# Designing a Minibinder Against a Yersinia DUF3757 Domain-Containing Protein

The target is a DUF3757 domain-containing protein from Yersinia, and the binder is a small helical protein.

Target sequence: MRKINLATVLPIILYSHLLSASVSHCPEPNEIDGVHGLGLYSTVNSEWLGVSQGAENHGKVSHFLGATYFPYHSNAETIGILSSCSYALESGTIDMHMKDYESMQNGGFFVSLMGHKPWVRTPSTLTGDKFVCQSDDVKYCTFDRLDYYQICQYQTEDNS

Starting binder sequence: MVDEEELERLREEFREYMEEVEEYPLGPKLRKVFERAIASGDLESMRALRDEIRRFLENRRRSQ

The two are predicted to dock like this:
């Protein structure tokens, strides 16, 4: 006869499948095209857009220069706006902007720098700090995309 | 021979787009692009700009 133990049911807790956001980076230089010399630059799906500031800034995209981030809360890496991705052209430079950066009313495209290096804090004279990542490789300047619930939660928190 | 009717339609579309983008941070720069395209009178360039701006406005509405 076998005895049955009633006390041996262990709960299985699966914590390792919870991810907060997907890792992302600026568009690769070869994904960016100029529109008929009009000074407009875009990616294939127009998620990124840039406008050259003058005649000295022209030609095909050569290489990535870096990216700039502005915290939503002063000195906070938790949530902020990826302001621009900067590229060298054949002549001059171009700053590319994600369309979600352009409109906070459309859910805005906020990012998190938490756990991402090599972003460097740089003092700003107008507001708190800004963060800059300088590299010729977009995959070096990484950030997390945030979902709607993360954005709402982090916008109401002050972690400065 | 230039299709004057298409040229005038494109100019009117660009005026509407300039109003639509005015409230964006990139709006002032985009206005300059539209002004350059209108001044060029080049239908090929103007059609390309229209198609790009339509894609931009469409993707903006979808990515929310």
């Amino acid at each position: 006869m076998r005895k049955i133990n009633l006390a041996t049911v262990l709960p299985i807790i699966l914590y390792s499948h919870l991810l907060s956001a997907s890792v992302s980076h600026c568009p690769e230089p070869n994904e960016i095209d100029g529109v008929h010399g009009l000074g407009l630059y875009s990616t294939v799906n127009s998620e990124w857009l840039g406008v050259s500031q003058g005649a000295e800034n022209h030609g095909k995209v050569s290489h990535f220069l870096g990216a700039t981030y502005f915290p939503y809360h002063s000195n906070a890496e938790t949530i902020g706006i990826l302001s621009s991705c900067s590229y060298a052209l054949e002549s001059g430079t171009i700053d590319m902007h994600m369309k979600d950066y352009e409109s906070m009313q459309n859910g805005g495209f906020f990012v998190s720098l938490m756990g991402h290096k090599p972003w460097v804090r740089t003092p700003s004279t107008l507001t708190g700090d800004k963060f800059v990542c300088q590299s010729d490789d977009v995959k070096y300047c990484t950030f997390d995309r945030l979902d709607y619930y993360q954005i709402c939660q982090y916008q109401t928190e002050d972690n400065s | 021979m230039v299709d004057e009717e298409e040229l005038e339609r494109l100019r009117e579309e660009f005026r509407e787009y300039m109003e639509e983008v005015e409230e964006y941070p990139l709006g002032p720069k985009l206005r300059k692009v539209f002004e350059r395209a209108i001044a060029s009178g080049d239908l090929e360039s103007m059609r390309a700009l229209r198609d790009e701006i339509r894609r931009f406005l469409e993707n903006r509405r979808r990515s929310q």

Every structure here, and every change in binding, comes from a computational model that scores predicted interfaces; none of it has been measured.

## Helix 2: the middle and the first turn

The first mutant carries Ala37→Met. Ala37 sits in the middle of the binder's helix 2, where its small side chain rests against the target's Leu38. The mutation is predicted to be deleterious, so the starting design remains the baseline. Met37 has no reliably placed position in the model. Methionine is hydrophobic, as Leu38 is, so the likelier problem is size: a long side chain may not fit where alanine did.

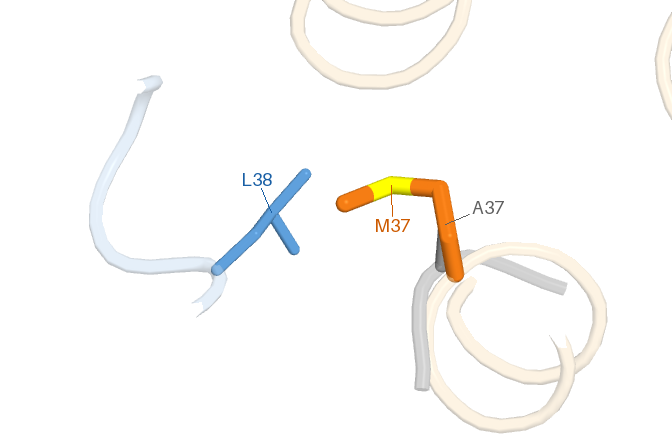
Ala37→Met laid onto the earlier design's pose, with the old side chain in gray, the new one in orange and the target's Leu38 in blue. The close-ups each come from a single predicted structure, whose polar contacts are dashed; only those that persist from model to model count as bonds in the text.

The next mutant carries Pro28→Tyr, at the start of helix 2. Pro28 makes no lasting contact with the target. The mutant ranks higher than the starting design and becomes the new baseline. Tyr28 shows no lasting contact of its own in this model, so the contacts leave the gain unexplained.

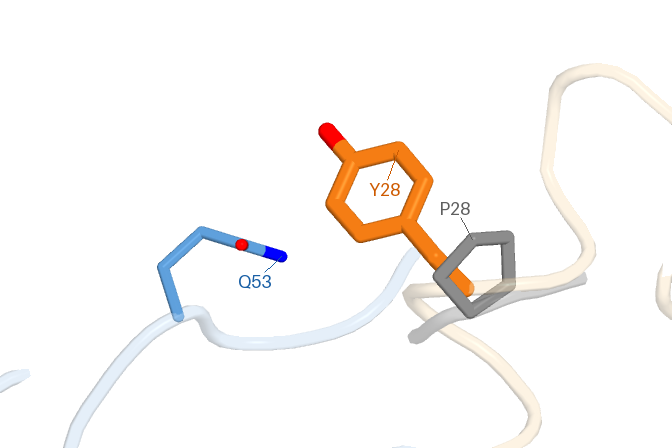
Pro28→Tyr at the start of helix 2, with the target's Gln53 drawn.

## Helix 3: the C-terminal end

Asn59→Asp changes a residue near the end of the binder's helix 3. Asn59 lightly touches the target's Asn45, Ser46 and Lys99. Predicted affinity decreases, and the baseline keeps Asn59. Asp59 is not confidently placed. Its negative charge might be expected to suit the positive Lys99, so simple charge matching does not account for this result, and the contacts offer no clear alternative.

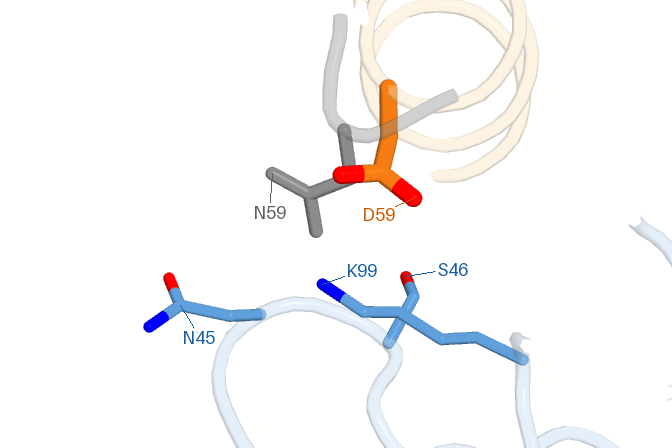
Asn59→Asp near the end of helix 3, with the target's Asn45, Ser46 and Lys99 drawn.

The next mutant combines Val21→Ala + Phe56→Ile + Arg60→Tyr. Val21, in helix 1, and Arg60, in helix 3, have no lasting contact with the target, while Phe56, in helix 3, packs against Lys99. Together the mutations are predicted to boost binding by a large margin, and the triple mutant becomes the baseline. Ile56 now packs against Ser46 and Leu49, and Tyr60 grazes Lys99 and Asp100. Ala21 still touches nothing steadily. Elsewhere, the binder's Arg36 gains hydrogen bonds to the backbone of Gln53 and Gly54 and packs against Ala55. One plausible contribution is the hydrophobic match between Ile56 and Leu49, but the three mutations were never separated, so none can claim the gain.

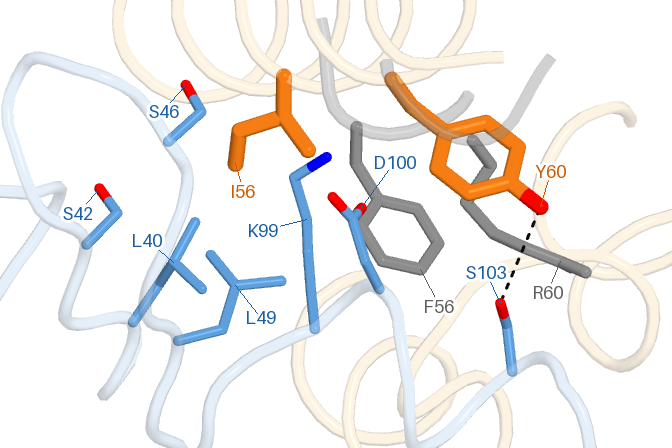
Phe56→Ile + Arg60→Tyr on helix 3, with the target's Leu40, Ser42, Ser46, Leu49, Lys99, Asp100 and Ser103 drawn.

## Helices 2 and 3: the polar anchors

Leu30→Asn + Arg36→His + Arg55→Gln alters three residues at once. Leu30, in helix 2, lightly touches Leu40 and Val51. Arg36, also in helix 2, hydrogen-bonds to the backbone of Leu38, Ser52, Gln53 and Gly54 and packs against Leu38 and Ala55. Arg55, in helix 3, hydrogen-bonds to Ser46 and to the backbone of Thr43 and Val44, and packs against Val44. The triple mutant is far inferior by the score, and the baseline is unchanged. None of the three new side chains has a trustworthy position. Both arginines give way to shorter side chains, which may sacrifice much of this hydrogen bonding, though the combination cannot show which loss matters most.

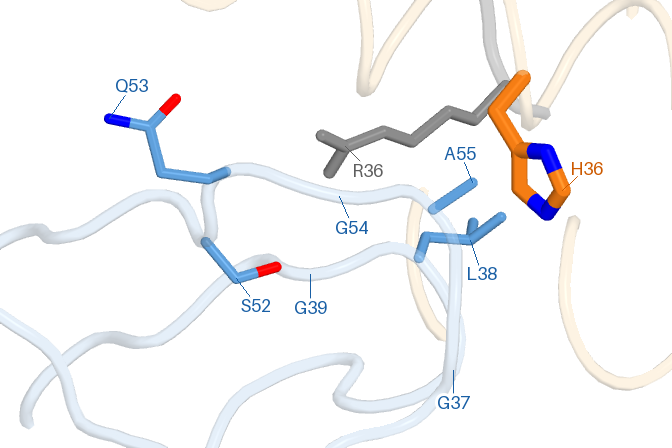
Arg36→His laid onto the earlier design's pose, with the target's Gly37, Leu38, Gly39, Ser52, Gln53, Gly54 and Ala55 drawn.

Glu52→Leu lies in the middle of helix 3. Glu52 packs against the target's Val35 and hydrogen-bonds to Ser42. The mutation is predicted to be neutral, and the baseline retains Glu52. Leu52 packs against Gly34, Val35 and Leu40 but has no polar group to hold Ser42. Pro25 also gains packing on Leu49, while Arg36 loses its hydrogen bond to the backbone of Gln53 and Arg55 its bond to the backbone of Val44. Added hydrophobic contact and lost polar contact may roughly cancel.

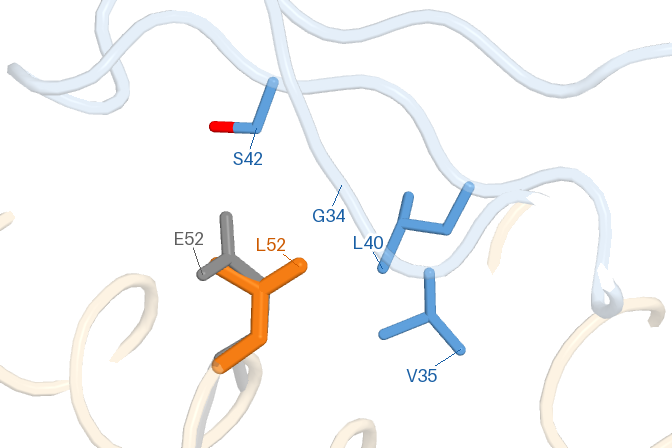
Glu52→Leu in helix 3, with the target's Gly34, Val35, Leu40 and Ser42 drawn.

Arg36→Phe returns to the arginine that hydrogen-bonds to the backbone of Leu38, Ser52, Gln53 and Gly54 while packing against Leu38 and Ala55. This mutant ranks lower than the baseline, which keeps Arg36. Phe36 preserves the packing on both Leu38 and Ala55, but all the hydrogen bonds disappear. Since a phenylalanine side chain cannot form those bonds, their loss is the likely cost.

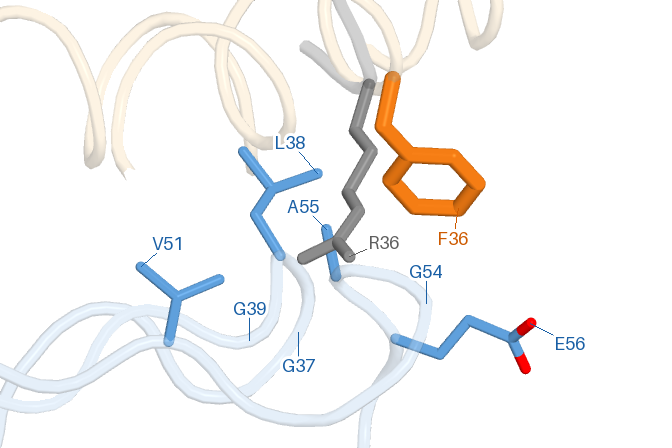
Arg36→Phe in helix 2, with the target's Gly37, Leu38, Gly39, Val51, Gly54, Ala55 and Glu56 drawn.

Lys29→Asn falls near the start of helix 2. Lys29 packs against Val51 and hydrogen-bonds to His97. The mutation is predicted to diminish binding, and the baseline does not change. Asn29 still packs against Val51 but no longer bonds to His97. Asparagine is polar but much shorter than lysine, so lost reach is a reasonable explanation.

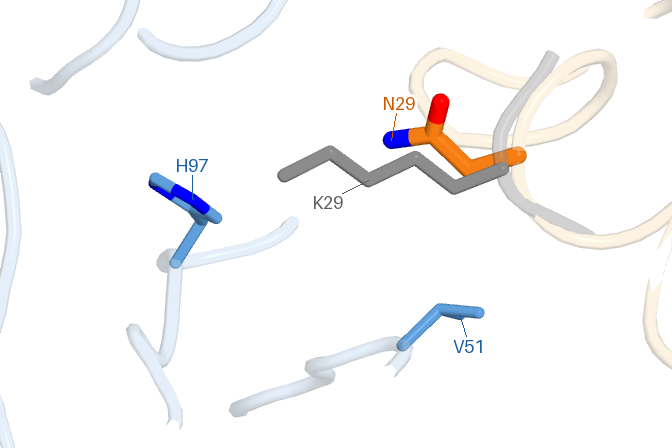
Lys29→Asn near the start of helix 2, with the target's Val51 and His97 drawn.

## The Leu38 contact: helix 2 meets helix 3

With Ala37→Glu, a charged side chain replaces the small one that packs against Leu38. It is predicted to be deleterious, leaving the baseline with Ala37. Glu37 still packs against Leu38. Around it, Pro25 gains packing on Tyr101, Lys29 on His97 and Leu30 on Leu49, while Leu26 loses Glu102, and Arg36 loses both its packing on Leu38 and its bond to the backbone of Gln53. A plausible cause is the poor match between a larger, negatively charged side chain and hydrophobic Leu38.

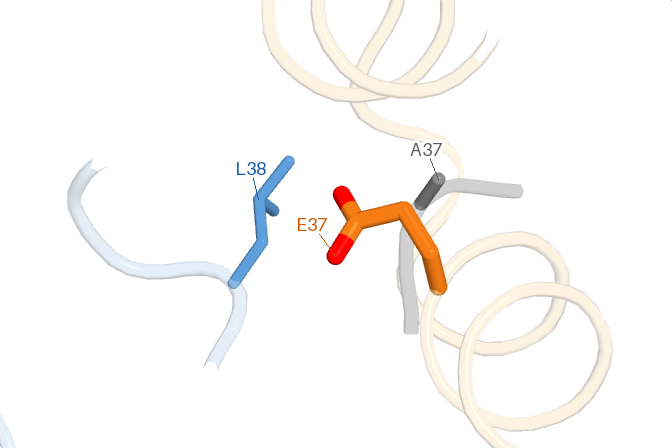
Ala37→Glu in helix 2, with the target's Leu38 drawn.

Arg36→Glu reverses the charge of the residue that bonds to the backbone of Leu38, Ser52, Gln53 and Gly54 and packs against Leu38 and Ala55. Predicted affinity decreases sharply, and Arg36 stays in the baseline. All that remains at position 36 is a faint touch on Leu38. Glutamate is shorter than arginine and carries the opposite charge, so it probably cannot replace that hydrogen-bonding network.

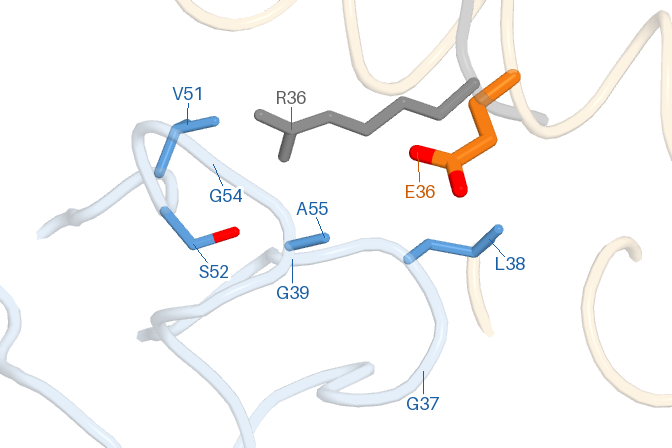
Arg36→Glu in helix 2, with the target's Gly37, Leu38, Gly39, Val51, Ser52, Gly54 and Ala55 drawn.

Ser45→Gly is at the start of helix 3, where Ser45 packs against Leu38. The mutant is far inferior to the baseline, which therefore keeps the serine. Gly45 only brushes His36 and Leu38. Ala48 gains packing on His36, but Ala37 loses its contact with Leu38, and Arg36 loses its bonds to the backbone of Ser52 and Gln53. Glycine has no side chain to pack with and makes helices more flexible; either could contribute.

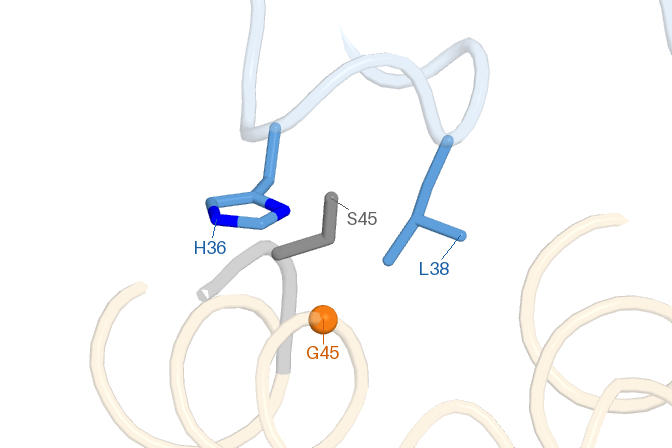
Ser45→Gly at the start of helix 3, with the target's His36 and Leu38 drawn.

Ala37→Ile places a branched hydrophobic side chain where alanine packs against Leu38. The model predicts it to be strongly deleterious, and the baseline stands. Ile37 has no dependable position. As with methionine, the side chain is hydrophobic but larger than alanine, so crowding is again the likely explanation.

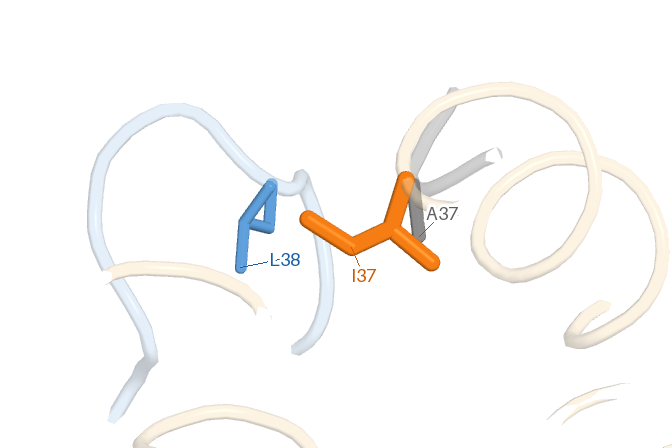
Ala37→Ile in helix 2, with the target's Leu38 drawn.

## Helix 3 again: the end and the start

Asn59→Gln lengthens the side chain at position 59 by one carbon. In the current baseline, Asn59 packs against and hydrogen-bonds to Ser46. The mutant is superior by the score and becomes the baseline. Gln59 packs against Ser46 and Lys99 and hydrogen-bonds to Glu47. Lys29 also gains packing on His97, Glu52 on Leu40, and Tyr60 a hydrogen bond to the backbone of Lys99. In exchange, Leu26 loses Glu102, Glu52 loses Val35, and Arg55 loses its bond to the backbone of Val44. The extra length probably helps an uncharged polar group reach more of this surface.

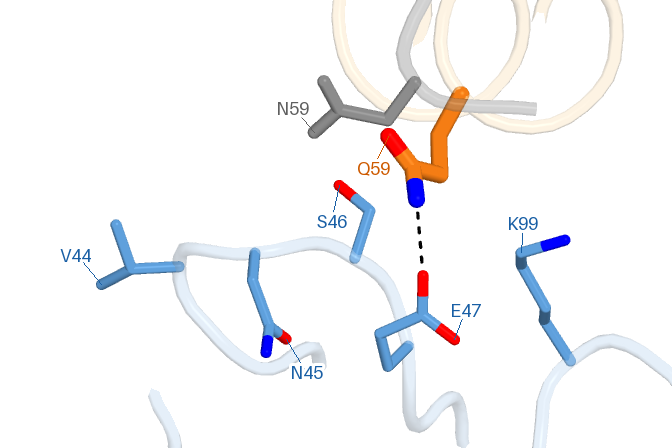
Asn59→Gln near the end of helix 3, with the target's Val44, Asn45, Ser46, Glu47 and Lys99 drawn.

Ser45→Ala removes the hydroxyl from the serine that packs against Leu38. The mutant ranks below the baseline, which is retained. Ala45 still packs against Leu38. Farther away, Pro25 trades Asp100 for Lys99, Leu26 loses Lys99, and Lys29 hydrogen-bonds to His97 instead of packing against it. Ser45 has no recorded hydrogen bond to the target, so the contacts do not clearly explain the loss.

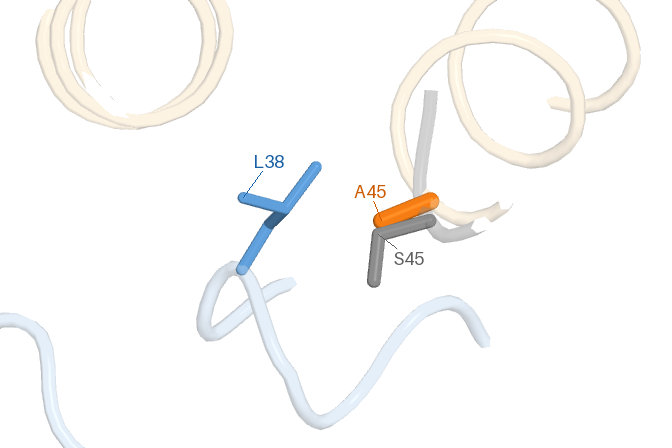
Ser45→Ala at the start of helix 3, with the target's Leu38 drawn.

## The start of helix 2 and the loop before it

Lys29→Ile replaces a lysine that packs against Val51 and His97. The mutation is predicted to be deleterious, and the baseline keeps Lys29. Ile29 holds on to Val51 but loses His97. Gln59 gains a bond to the backbone of Asn45, whereas Leu26 loses Leu49, and Arg36 loses its bonds to the backbone of Gln53 and Gly54. Isoleucine is hydrophobic but shorter than lysine, which may explain the missing His97 contact.

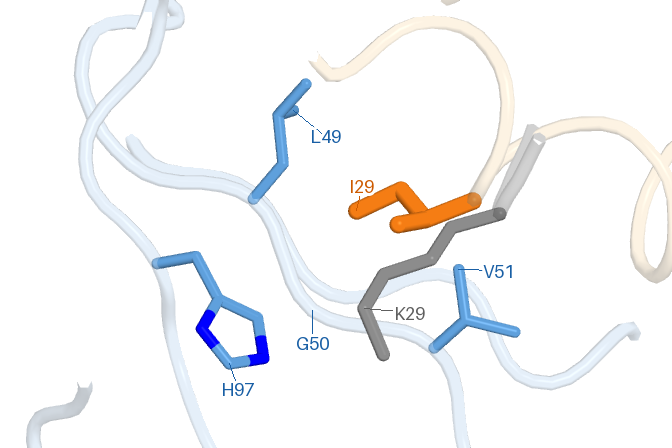
Lys29→Ile near the start of helix 2, with the target's Leu49, Gly50, Val51 and His97 drawn.

Leu26→Phe is in the loop leading into helix 2. Leu26 packs against Leu49, His97, Lys99 and Tyr101. Predicted affinity decreases, and Leu26 remains in the baseline. Phe26 packs against Leu49, Gly50, Val51 and His97, giving up Lys99 and Tyr101. Lys29 switches from packing against His97 to hydrogen-bonding with it, and Tyr60 loses Leu49. The bulkier aromatic ring may disturb a site that leucine fills well.

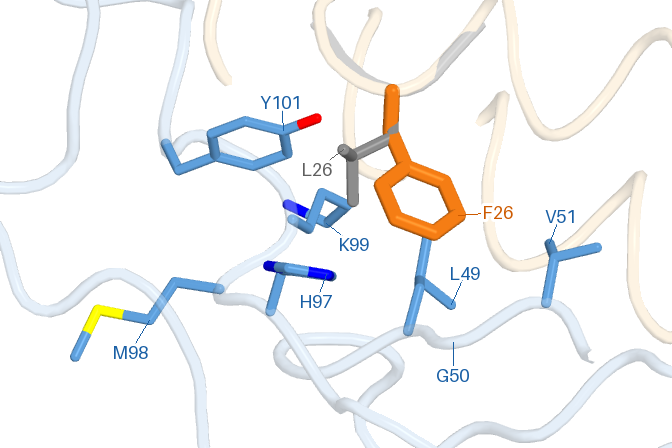
Leu26→Phe in the loop before helix 2, with the target's Leu49, Gly50, Val51, His97, Met98, Lys99 and Tyr101 drawn.

## The best design and what the target wants

The overall best design is the Asn59→Gln mutant, which also carries Pro28→Tyr and Val21→Ala + Phe56→Ile + Arg60→Tyr. It ranks far higher than the starting design.

Final binder sequence: MVDEEELERLREEFREYMEEAEEYPLGYKLRKVFERAIASGDLESMRALRDEIRRILEQYRRSQ

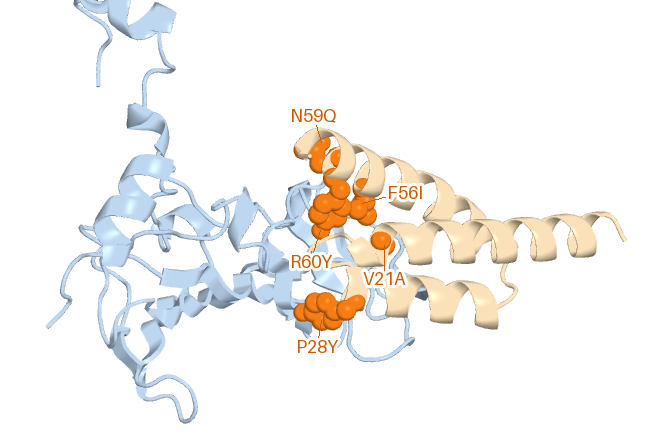
The whole final complex, with the target in pale blue, the binder in pale orange and the side chains that differ from the start as orange spheres.

The predictions favor small residues facing the target's Leu38. Position 37 wants alanine: methionine, isoleucine and glutamate all lose. Position 45 favors serine over both alanine and glycine, although the contacts do not explain serine's edge over alanine.

Beside them, position 36 wants arginine, which can pack against Leu38 and Ala55 while hydrogen-bonding to the target's backbone. Phenylalanine keeps only the packing, and glutamate keeps almost nothing. Histidine appears only in a losing combination, so its own effect is unknown.

At position 29, a long, positively charged lysine can span Val51 and His97; asparagine and isoleucine keep only Val51. In the loop before it, leucine is preferred to phenylalanine at position 26.

Toward the end of helix 3, position 59 favors glutamine, a longer and uncharged polar residue, over asparagine, and disfavors aspartate. Position 52 tolerates either glutamate or leucine. Ile56 and Tyr60 belong to a strongly favored combination, but their separate contributions remain unresolved. Tyr28 is favored on its own, and in the final model it packs against and hydrogen-bonds to Glu102, a contact absent when the mutation first appears.

The main things to avoid are bulk or charge at position 37, loss of the arginine at position 36, and glycine at position 45. A broader lesson is that keeping a hydrophobic contact is not enough if the substitution gives up hydrogen bonds or reach.